The target is an AfsR/SARP family transcriptional regulator from Streptomyces.

Target sequence: MRFGVLGPLAVWTADGEPVPIPGAKVRALLAHLLVEPGRAVSVGRLVDELWGAALPDDPGNTLQGKVSQLRRALERAEPGGRELVVSGAGASGYLLRTGPGAVDAGRF

Starting antibody Fv, numbered sequentially along each chain: VH: EVQLQQSGAELVKAGASVKLSCPASGLNSTSLLIHWVKQRPEQGLEWIGRINAYYGSTKFDPKFQGKATITADTSSNTAYLQLSSLTSEDTAVYYCARQKEFDLAYWGQGTTLTVSS VL: DIQMTQSSSSFSVSLGDRVTITCKATEDIGDYLAWYQQKPGSAPRLLISGASTLQTGVPSRFSGSGSGKDYTLSITSLQTEDVATYYCQQSYDYPRTFGGGTKLEIK

Structure prediction before any mutation:
Amino acid sequence: MRFGVLGPLAVWTADGEPVPIPGAKVRALLAHLLVEPGRAVSVGRLVDELWGAALPDDPGNTLQGKVSQLRRALERAEPGGRELVVSGAGASGYLLRTGPGAVDAGRF
Amino acid sequence: EVQLQQSGAELVKAGASVKLSCPASGLNSTSLLIHWVKQRPEQGLEWIGRINAYYGSTKFDPKFQGKATITADTSSNTAYLQLSSLTSEDTAVYYCARQKEFDLAYWGQGTTLTVSS
Amino acid sequence: DIQMTQSSSSFSVSLGDRVTITCKATEDIGDYLAWYQQKPGSAPRLLISGASTLQTGVPSRFSGSGSGKDYTLSITSLQTEDVATYYCQQSYDYPRTFGGGTKLEIK
């Protein structure tokens, strides 16, 4: 699976199929995980980046729902896609596991 | 700007096969998806299938499996739709279209196929 | 397969009208929905992508809305050139199914 962040957010399967990522918040979540691939982003930072001043009533639970939606979208595109979104130890956050050269920003 | 110039009208006998062409210009080969769409006289649009010309991978609507074959020649930047065992139900306009992001942004003018008995 | 239903096959309309065309999916398609306009003898034209994103060169009187399974195309102040057939299509899953179309006709 390949990811593009140098333009509009884009996701492709290994054979060039564009992957639908439903929901603006789910796409924003993926974009934030792609800034530093392989490094965990804390729950607090993700909540701040996604909602800012307009927090949901239960931000941690709402974030878990968005992570679940992202995992389903990636798994639907390719078997094992769900496993690219990894939970940090003790619910410290989430990271995106990518292979070498899978993110366009990492090539610069 | 992408321009799709489809082949001219075809008159073909029932039971035969036909191969329709869709030359395209200005293509980005690695992410190119070319789609084929059928429209019978005074009817709606039917999605047939698509090809990634670079990878050669295809997808079809199940009702066109065994009827339709989609190929591409990357050296000539041309996609093809082949229809086999033609019947009167195959009389239609056939469009090719290029996908941009998720949707069909650039359309050919259509090729009219008439199947005679 | 995801089926797309446009409940009205035709509308009788007058110039200047506000027209609303509906499209319903059998599954949640996550706003991966497009609207196409087709005039007789011509290829379809992409008007709206992603349920609500107006394509370049499409007049601002066109708009798209909806989410989940239910989507609408709206035309404010209908013009003569808007008399056409309108199709929705989902791009969430294969096969990429179209709606049956809605034809606008002048009274």

All structures and outcomes here are computed predictions, and none has been checked by experiment.

What does light-chain G30→R do?

The variant ranks far lower than the starting design, which remains the parent. This CDR-L1 glycine only grazes target P22, and with arginine the antibody cannot be placed reliably. A long, positive side chain may be hard to accommodate here.

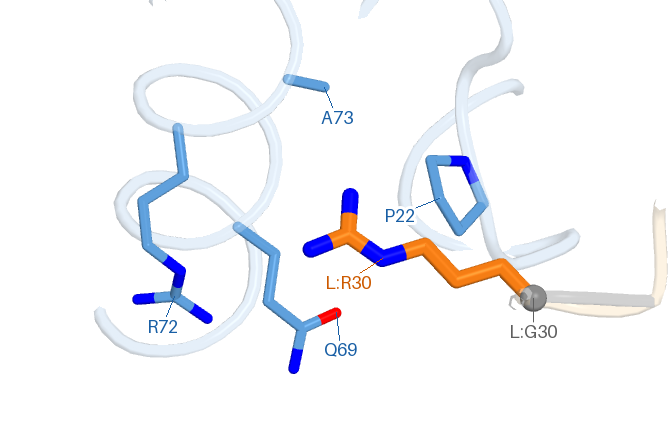
Light-chain G30→R laid onto the parent's pose near target P22, Q69, R72 and A73, with the old residue gray, the new one orange and the target's residues blue. These views use one predicted model apiece and draw its polar contacts as dashes; the text goes by what most predictions agree on, which may be fewer bonds.

How does heavy-chain F102→N / light-chain G30→Y fare?

It ranks far lower and is dropped. In the parent, heavy-chain F102 in CDR-H3 lies against target P18, V19 and P20, a nonpolar stretch that a small, polar asparagine probably covers poorly. The variant has no dependable pose, and the two substitutions cannot be judged separately.

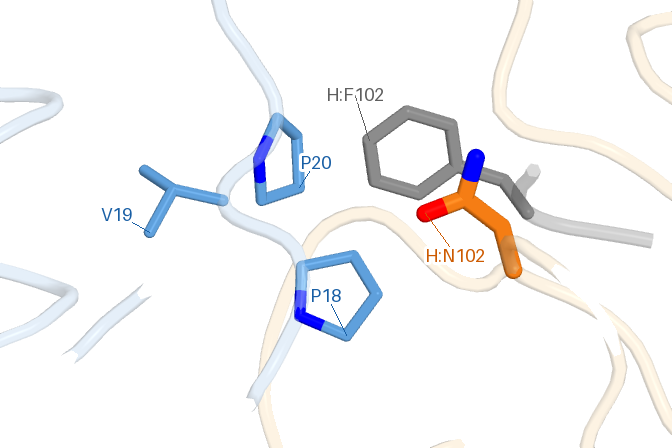
Heavy-chain F102→N beside target P18, V19 and P20.

What comes of heavy-chain T30→E / A53→P?

The pair ranks higher and becomes the parent. In CDR-H1, threonine has no lasting contact with the target, whereas the longer, negative glutamate forms a salt bridge with target R2. Position 53 in CDR-H2 makes no consistent contact as alanine or proline. The bridge is the visible explanation, though proline might also help by stiffening its loop.

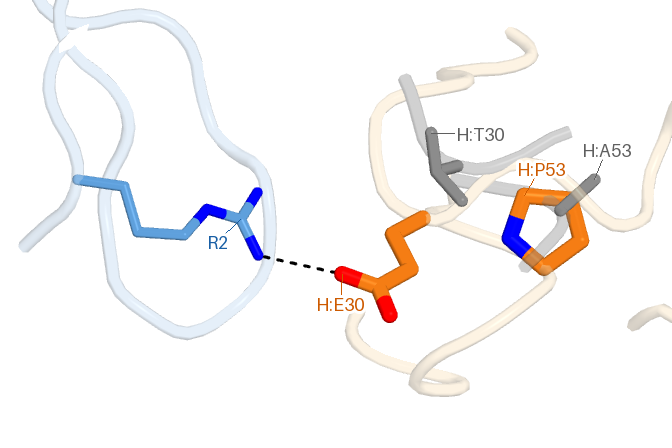
Heavy-chain T30→E / A53→P, shown with target R2.

Where does light-chain Y32→L / R96→K land?

It ranks lower, so the parent stays. Leucine in CDR-L1 still meets target P20 and P22, but loses tyrosine's packing and backbone hydrogen bond with target I21. Lysine in CDR-L3 fails to keep arginine's salt bridge to target E17, suggesting that charge alone is insufficient. Light-chain Y92 also loses its contact with target P20 and its backbone hydrogen bond to target R76.

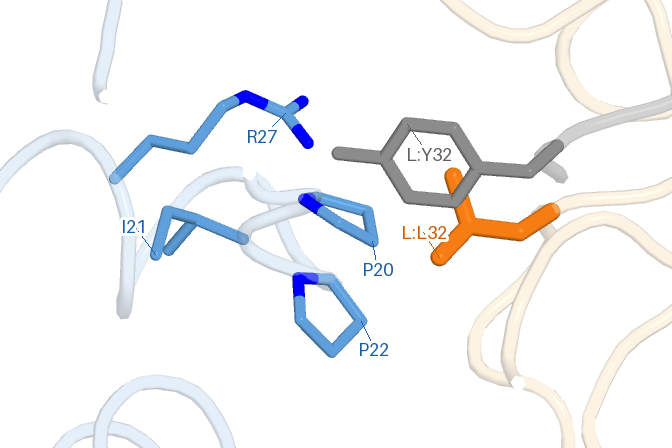
Light-chain Y32→L with target P20, I21, P22 and R27.

What happens with heavy-chain Y55→R / light-chain Y92→L?

The ranking is about the same, and the parent is kept. In CDR-H2, arginine gives up tyrosine's contact with target G16 and adds a salt bridge to target D15. In CDR-L3, leucine keeps the packing against target P20, P22 and R76 without tyrosine's hydrogen bonds. Heavy-chain L33 gains contact with target E17 while heavy-chain E30 loses its bridge, so gains and losses may cancel.

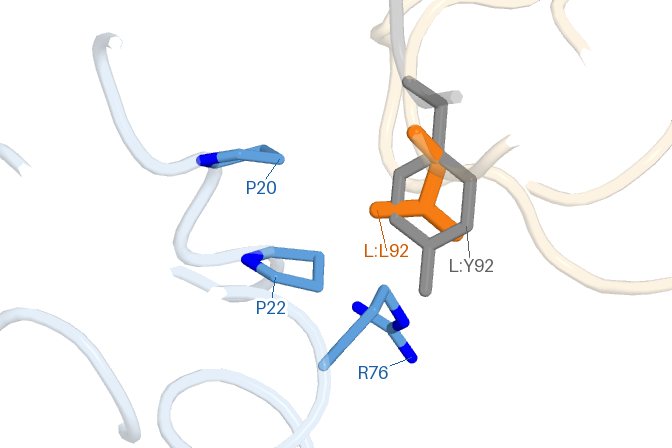
Light-chain Y92→L beside target P20, P22 and R76.

And heavy-chain Y55→R / light-chain R96→H?

This combination ranks far lower and is set aside. The new arginine rests against target D15 and hydrogen-bonds to the backbone of target A14, but forms no salt bridge. Histidine, shorter than arginine and mostly neutral, loses the bridge to target E17, and heavy-chain E30 again parts from target R2. Losing these charge pairs without replacement plausibly explains the fall.

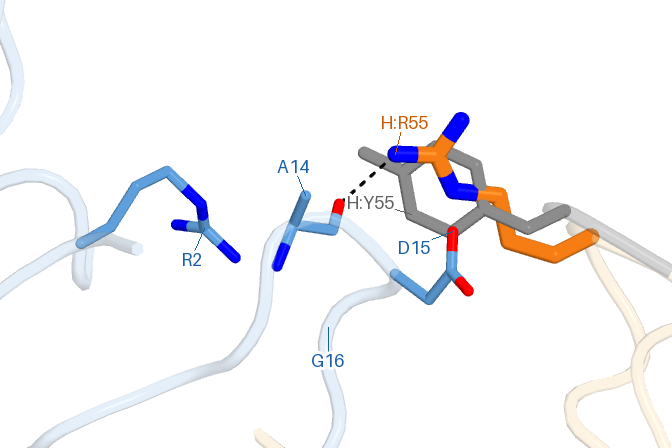
Heavy-chain Y55→R with target R2, A14, D15 and G16.

What does light-chain Y92→L do alone?

It ranks higher and is carried forward. Leucine sits against target P20, P22 and R76 as tyrosine does, while the hydrogen bonds to target R76 disappear and heavy-chain S57 gains one to target D15. Nonpolar fit seems to matter more here than hydrogen bonding. The result also suggests that heavy-chain Y55→R offsets this benefit when the two are paired.

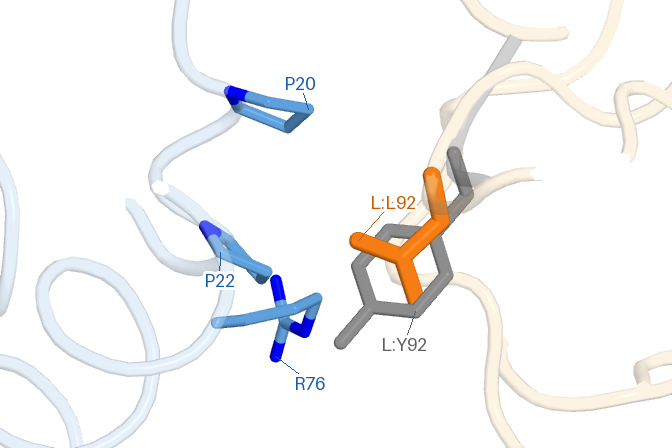
Light-chain Y92→L, shown with target P20, P22 and R76.

How does heavy-chain Y55→Q / light-chain Y32→S compare with the parent?

It ranks far lower, and both tyrosines stay. Glutamine keeps contact with target D15 but not G16, and the small serine only brushes target P20 and P22, with no bond to I21. The antibody shifts, forming salt bridges from light-chain E27 and D31 to target R76 and R27, respectively. These apparently cannot repay the losses, which extend to heavy-chain E30's bridge, heavy-chain S57's hydrogen bond and light-chain L92's contact with target P20.

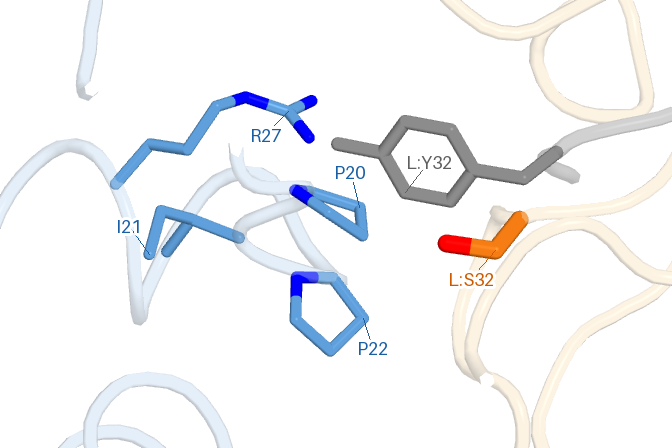
Light-chain Y32→S near target P20, I21, P22 and R27.

What is the effect of heavy-chain F102→R?

The design ranks far lower and is discarded. No reliable pose emerges, but this round isolates the position. Phenylalanine offers target P18, V19 and P20 a flat, nonpolar face, and a flexible, charged arginine is probably a poor match for that surface.

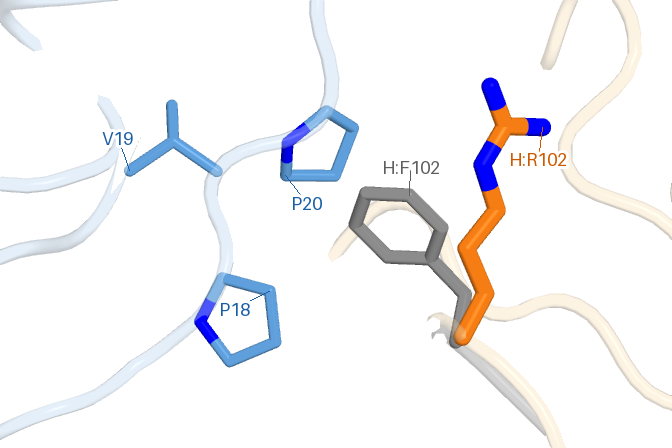
Heavy-chain F102→R laid onto the parent's pose, with target P18, V19 and P20.

What about heavy-chain S57→V / light-chain Y94→W?

The result ranks lower, leaving the parent in place. Valine in CDR-H2 still touches target D15 but lacks serine's hydroxyl for the hydrogen bond. Tryptophan in CDR-L3 preserves tyrosine's packing and hydrogen bonding with target E17, yet light-chain R96 loses its bridge to that glutamate, perhaps through crowding by the larger ring. Either substitution could be responsible.

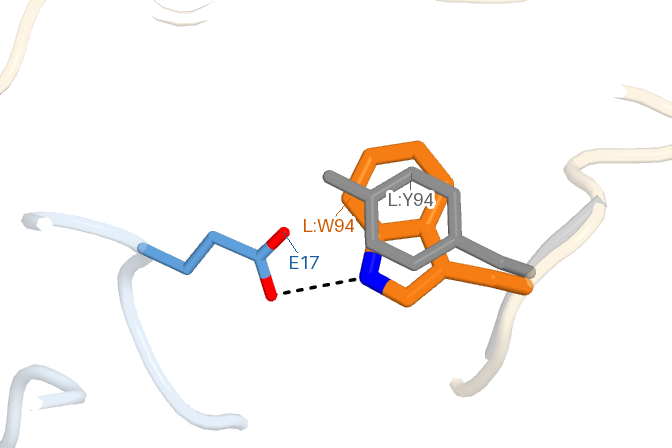
Light-chain Y94→W beside target E17.

How does heavy-chain N52→S / light-chain G30→Y turn out?

It ranks lower and is not kept. Asparagine in CDR-H2 hydrogen-bonds to the backbone of target D15, which the shorter serine scarcely reaches. The new tyrosine settles against target P22, but light-chain Y32 loses that same contact and light-chain L92 leaves target P20. The added ring may simply displace useful neighbors.

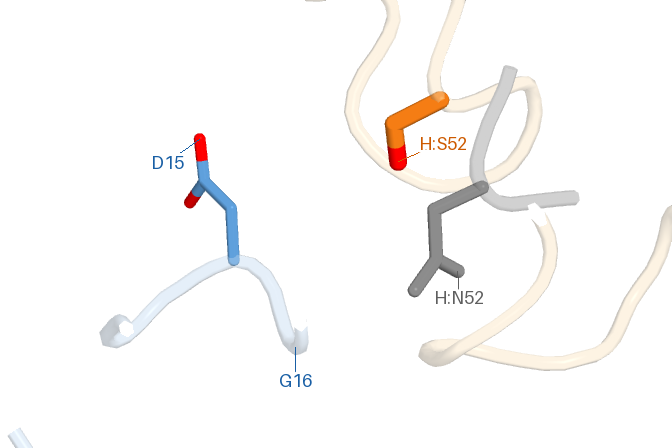
Heavy-chain N52→S with target D15 and G16.

What follows from heavy-chain E30→L / L33→K?

This CDR-H1 pair ranks far lower and is dropped. Leucine cannot form glutamate's salt bridge to target R2, and lysine puts a charge where the parent's leucine lightly touches target E17 and P18. With no trustworthy pose for the variant, contacts cannot show which matters more.

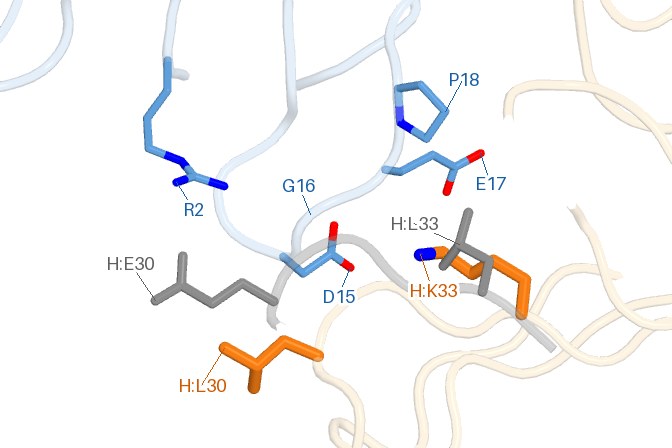
Heavy-chain E30→L / L33→K with target R2, D15, G16, E17 and P18.

Where does light-chain L92→P leave the design?

It ranks far lower, so leucine stays. The parent's leucine spans target P20, P22 and R76, whereas the proline variant cannot be positioned with confidence. Proline is also nonpolar, but it has less reach and constrains the backbone, which may distort CDR-L3.

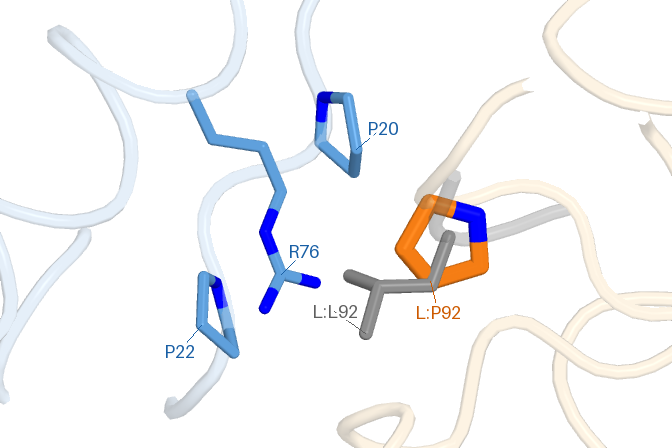
Light-chain L92→P beside target P20, P22 and R76.

What does heavy-chain E30→W / S31→V do?

It ranks roughly level with the parent, which is retained. Tryptophan exchanges the salt bridge for packing against target R2, W12 and G16. Valine rests on target W12, which serine only skims. Added packing from CDR-H1 seems able to stand in for the charge pair.

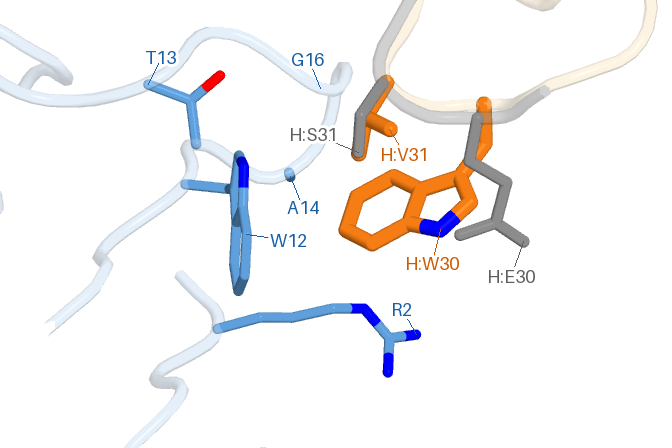
Heavy-chain E30→W / S31→V with target R2, W12, T13, A14 and G16.

How does heavy-chain R50→H / N52→E fare?

The variant ranks far lower and goes no further. In the parent, these CDR-H2 residues supply a salt bridge to target E17 and a hydrogen bond to the backbone of target D15. The new pose is too uncertain to read, but removing a positive charge and adding a negative one probably disfavors this acidic loop.

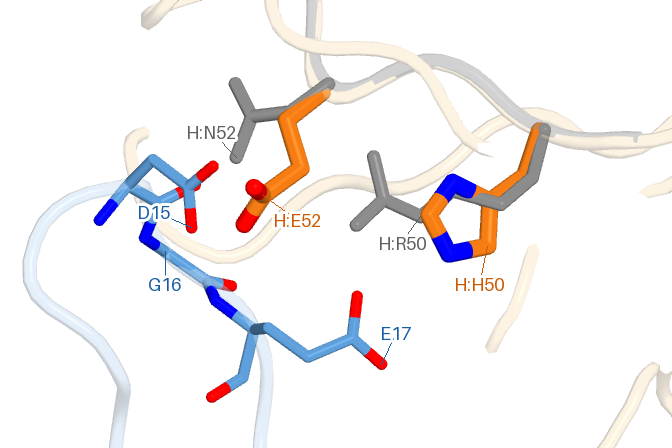
Heavy-chain R50→H / N52→E laid onto the parent's pose, with target D15, G16 and E17.

What happens with heavy-chain S31→T / Y55→F?

The pair ranks far lower, and the parent stands. Threonine loses serine's faint contact with target W12 and G16, while phenylalanine keeps target D15 but loses G16. Heavy-chain E30's salt bridge and heavy-chain S57's hydrogen bond also vanish. Both substitutions are chemically conservative, so their cost may come largely through these neighbors.

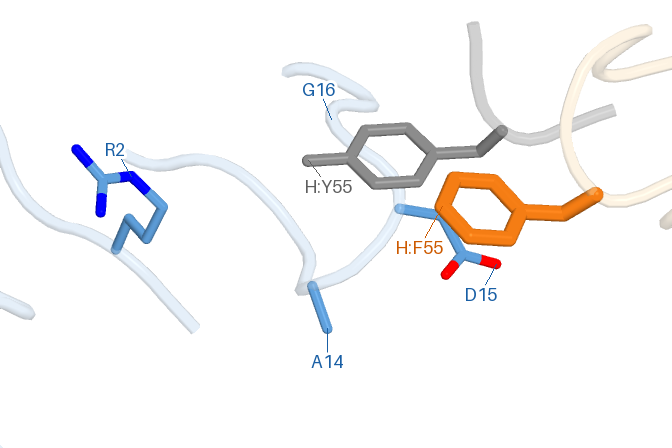
Heavy-chain Y55→F near target R2, A14, D15 and G16.

And heavy-chain E30→T / light-chain L92→Y?

Restoring these starting residues ranks lower, so neither is kept. Threonine loses the bridge to target R2 and only grazes target G16. Tyrosine covers the same target residues as leucine and regains a backbone hydrogen bond to target R76. The outcome agrees with the earlier rounds that introduce the glutamate and leucine.

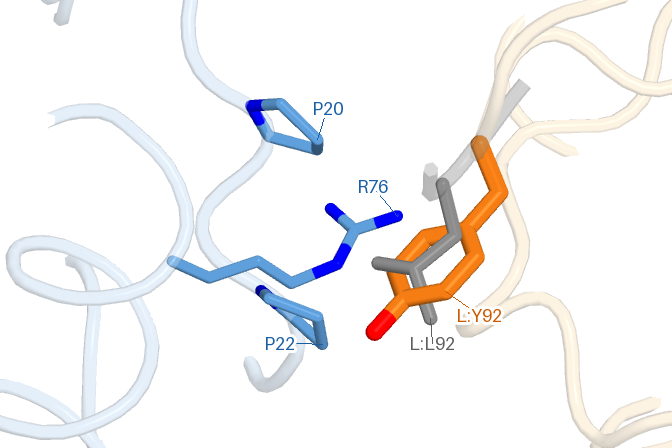
Light-chain L92→Y with target P20, P22 and R76.

What comes of heavy-chain S31→F / L32→V?

It ranks higher and becomes the parent. Where serine hardly reaches target W12 and G16, phenylalanine lies against both and against target R2, while heavy-chain E30 keeps its salt bridge. Heavy-chain position 32 has no persistent target contact before or after. The ring is the likelier contributor, though valine could help shape CDR-H1.

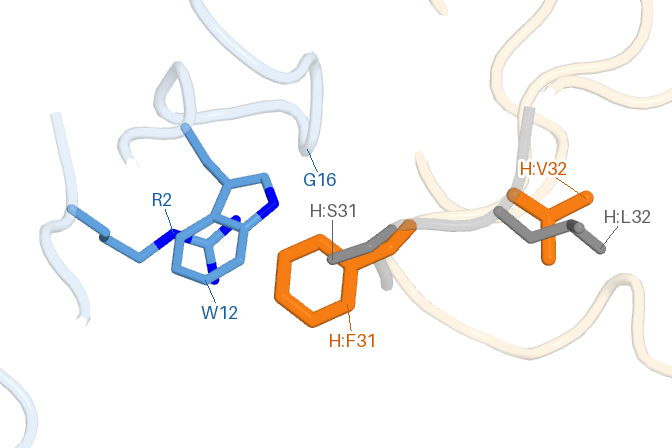
Heavy-chain S31→F / L32→V with target R2, W12 and G16.

Which design ranks highest overall?

It is this last parent, carrying heavy-chain T30→E / S31→F / L32→V / A53→P and light-chain Y92→L. It ranks far higher than the starting design, and its interface is predicted with confidence.

Final sequence: VH: EVQLQQSGAELVKAGASVKLSCPASGLNSEFVLIHWVKQRPEQGLEWIGRINPYYGSTKFDPKFQGKATITADTSSNTAYLQLSSLTSEDTAVYYCARQKEFDLAYWGQGTTLTVSS VL: DIQMTQSSSSFSVSLGDRVTITCKATEDIGDYLAWYQQKPGSAPRLLISGASTLQTGVPSRFSGSGSGKDYTLSITSLQTEDVATYYCQQSLDYPRTFGGGTKLEIK

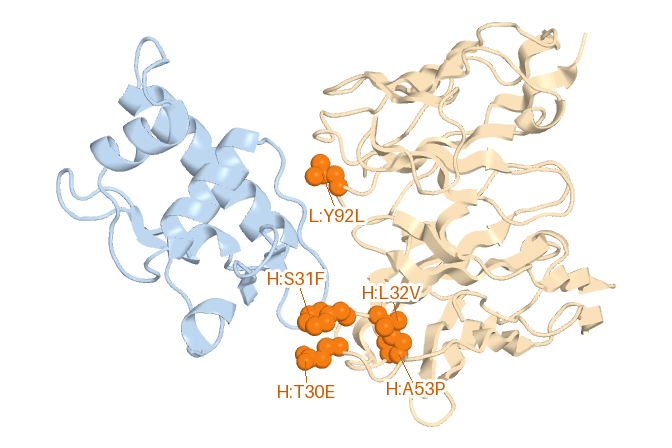
The whole final complex, with the target pale blue, the antibody pale orange and the side chains that differ from the start as orange spheres.

What does this target want from a binder?

The predictions favor polar partners for the acidic part of the target's loop. Target E17 takes salt bridges from heavy-chain R50 and light-chain R96, a hydrogen bond from light-chain Y94 and packing from heavy-chain L33. Target D15 takes hydrogen bonds from heavy-chain N52 and S57, with heavy-chain Y55 resting against it.

Along the proline-rich stretch from target P18 to P22, they favor aromatic and nonpolar side chains: phenylalanine at heavy-chain 102, leucine at light-chain 92, and a tyrosine at light-chain 32 that also bonds to the backbone of target I21. Around target R2 and W12, the highest-ranked arrangement combines a glutamate at heavy-chain 30 with an aromatic ring at heavy-chain 31.

The predictions most clearly disfavor arginine at heavy-chain 102 or light-chain 30, and proline at light-chain 92. Paired substitutions also argue, less directly, against replacing the arginines around target E17 or the tyrosines at heavy-chain 55 and light-chain 32, even with similar residues. New contacts tend to be favored when they leave this surrounding network intact.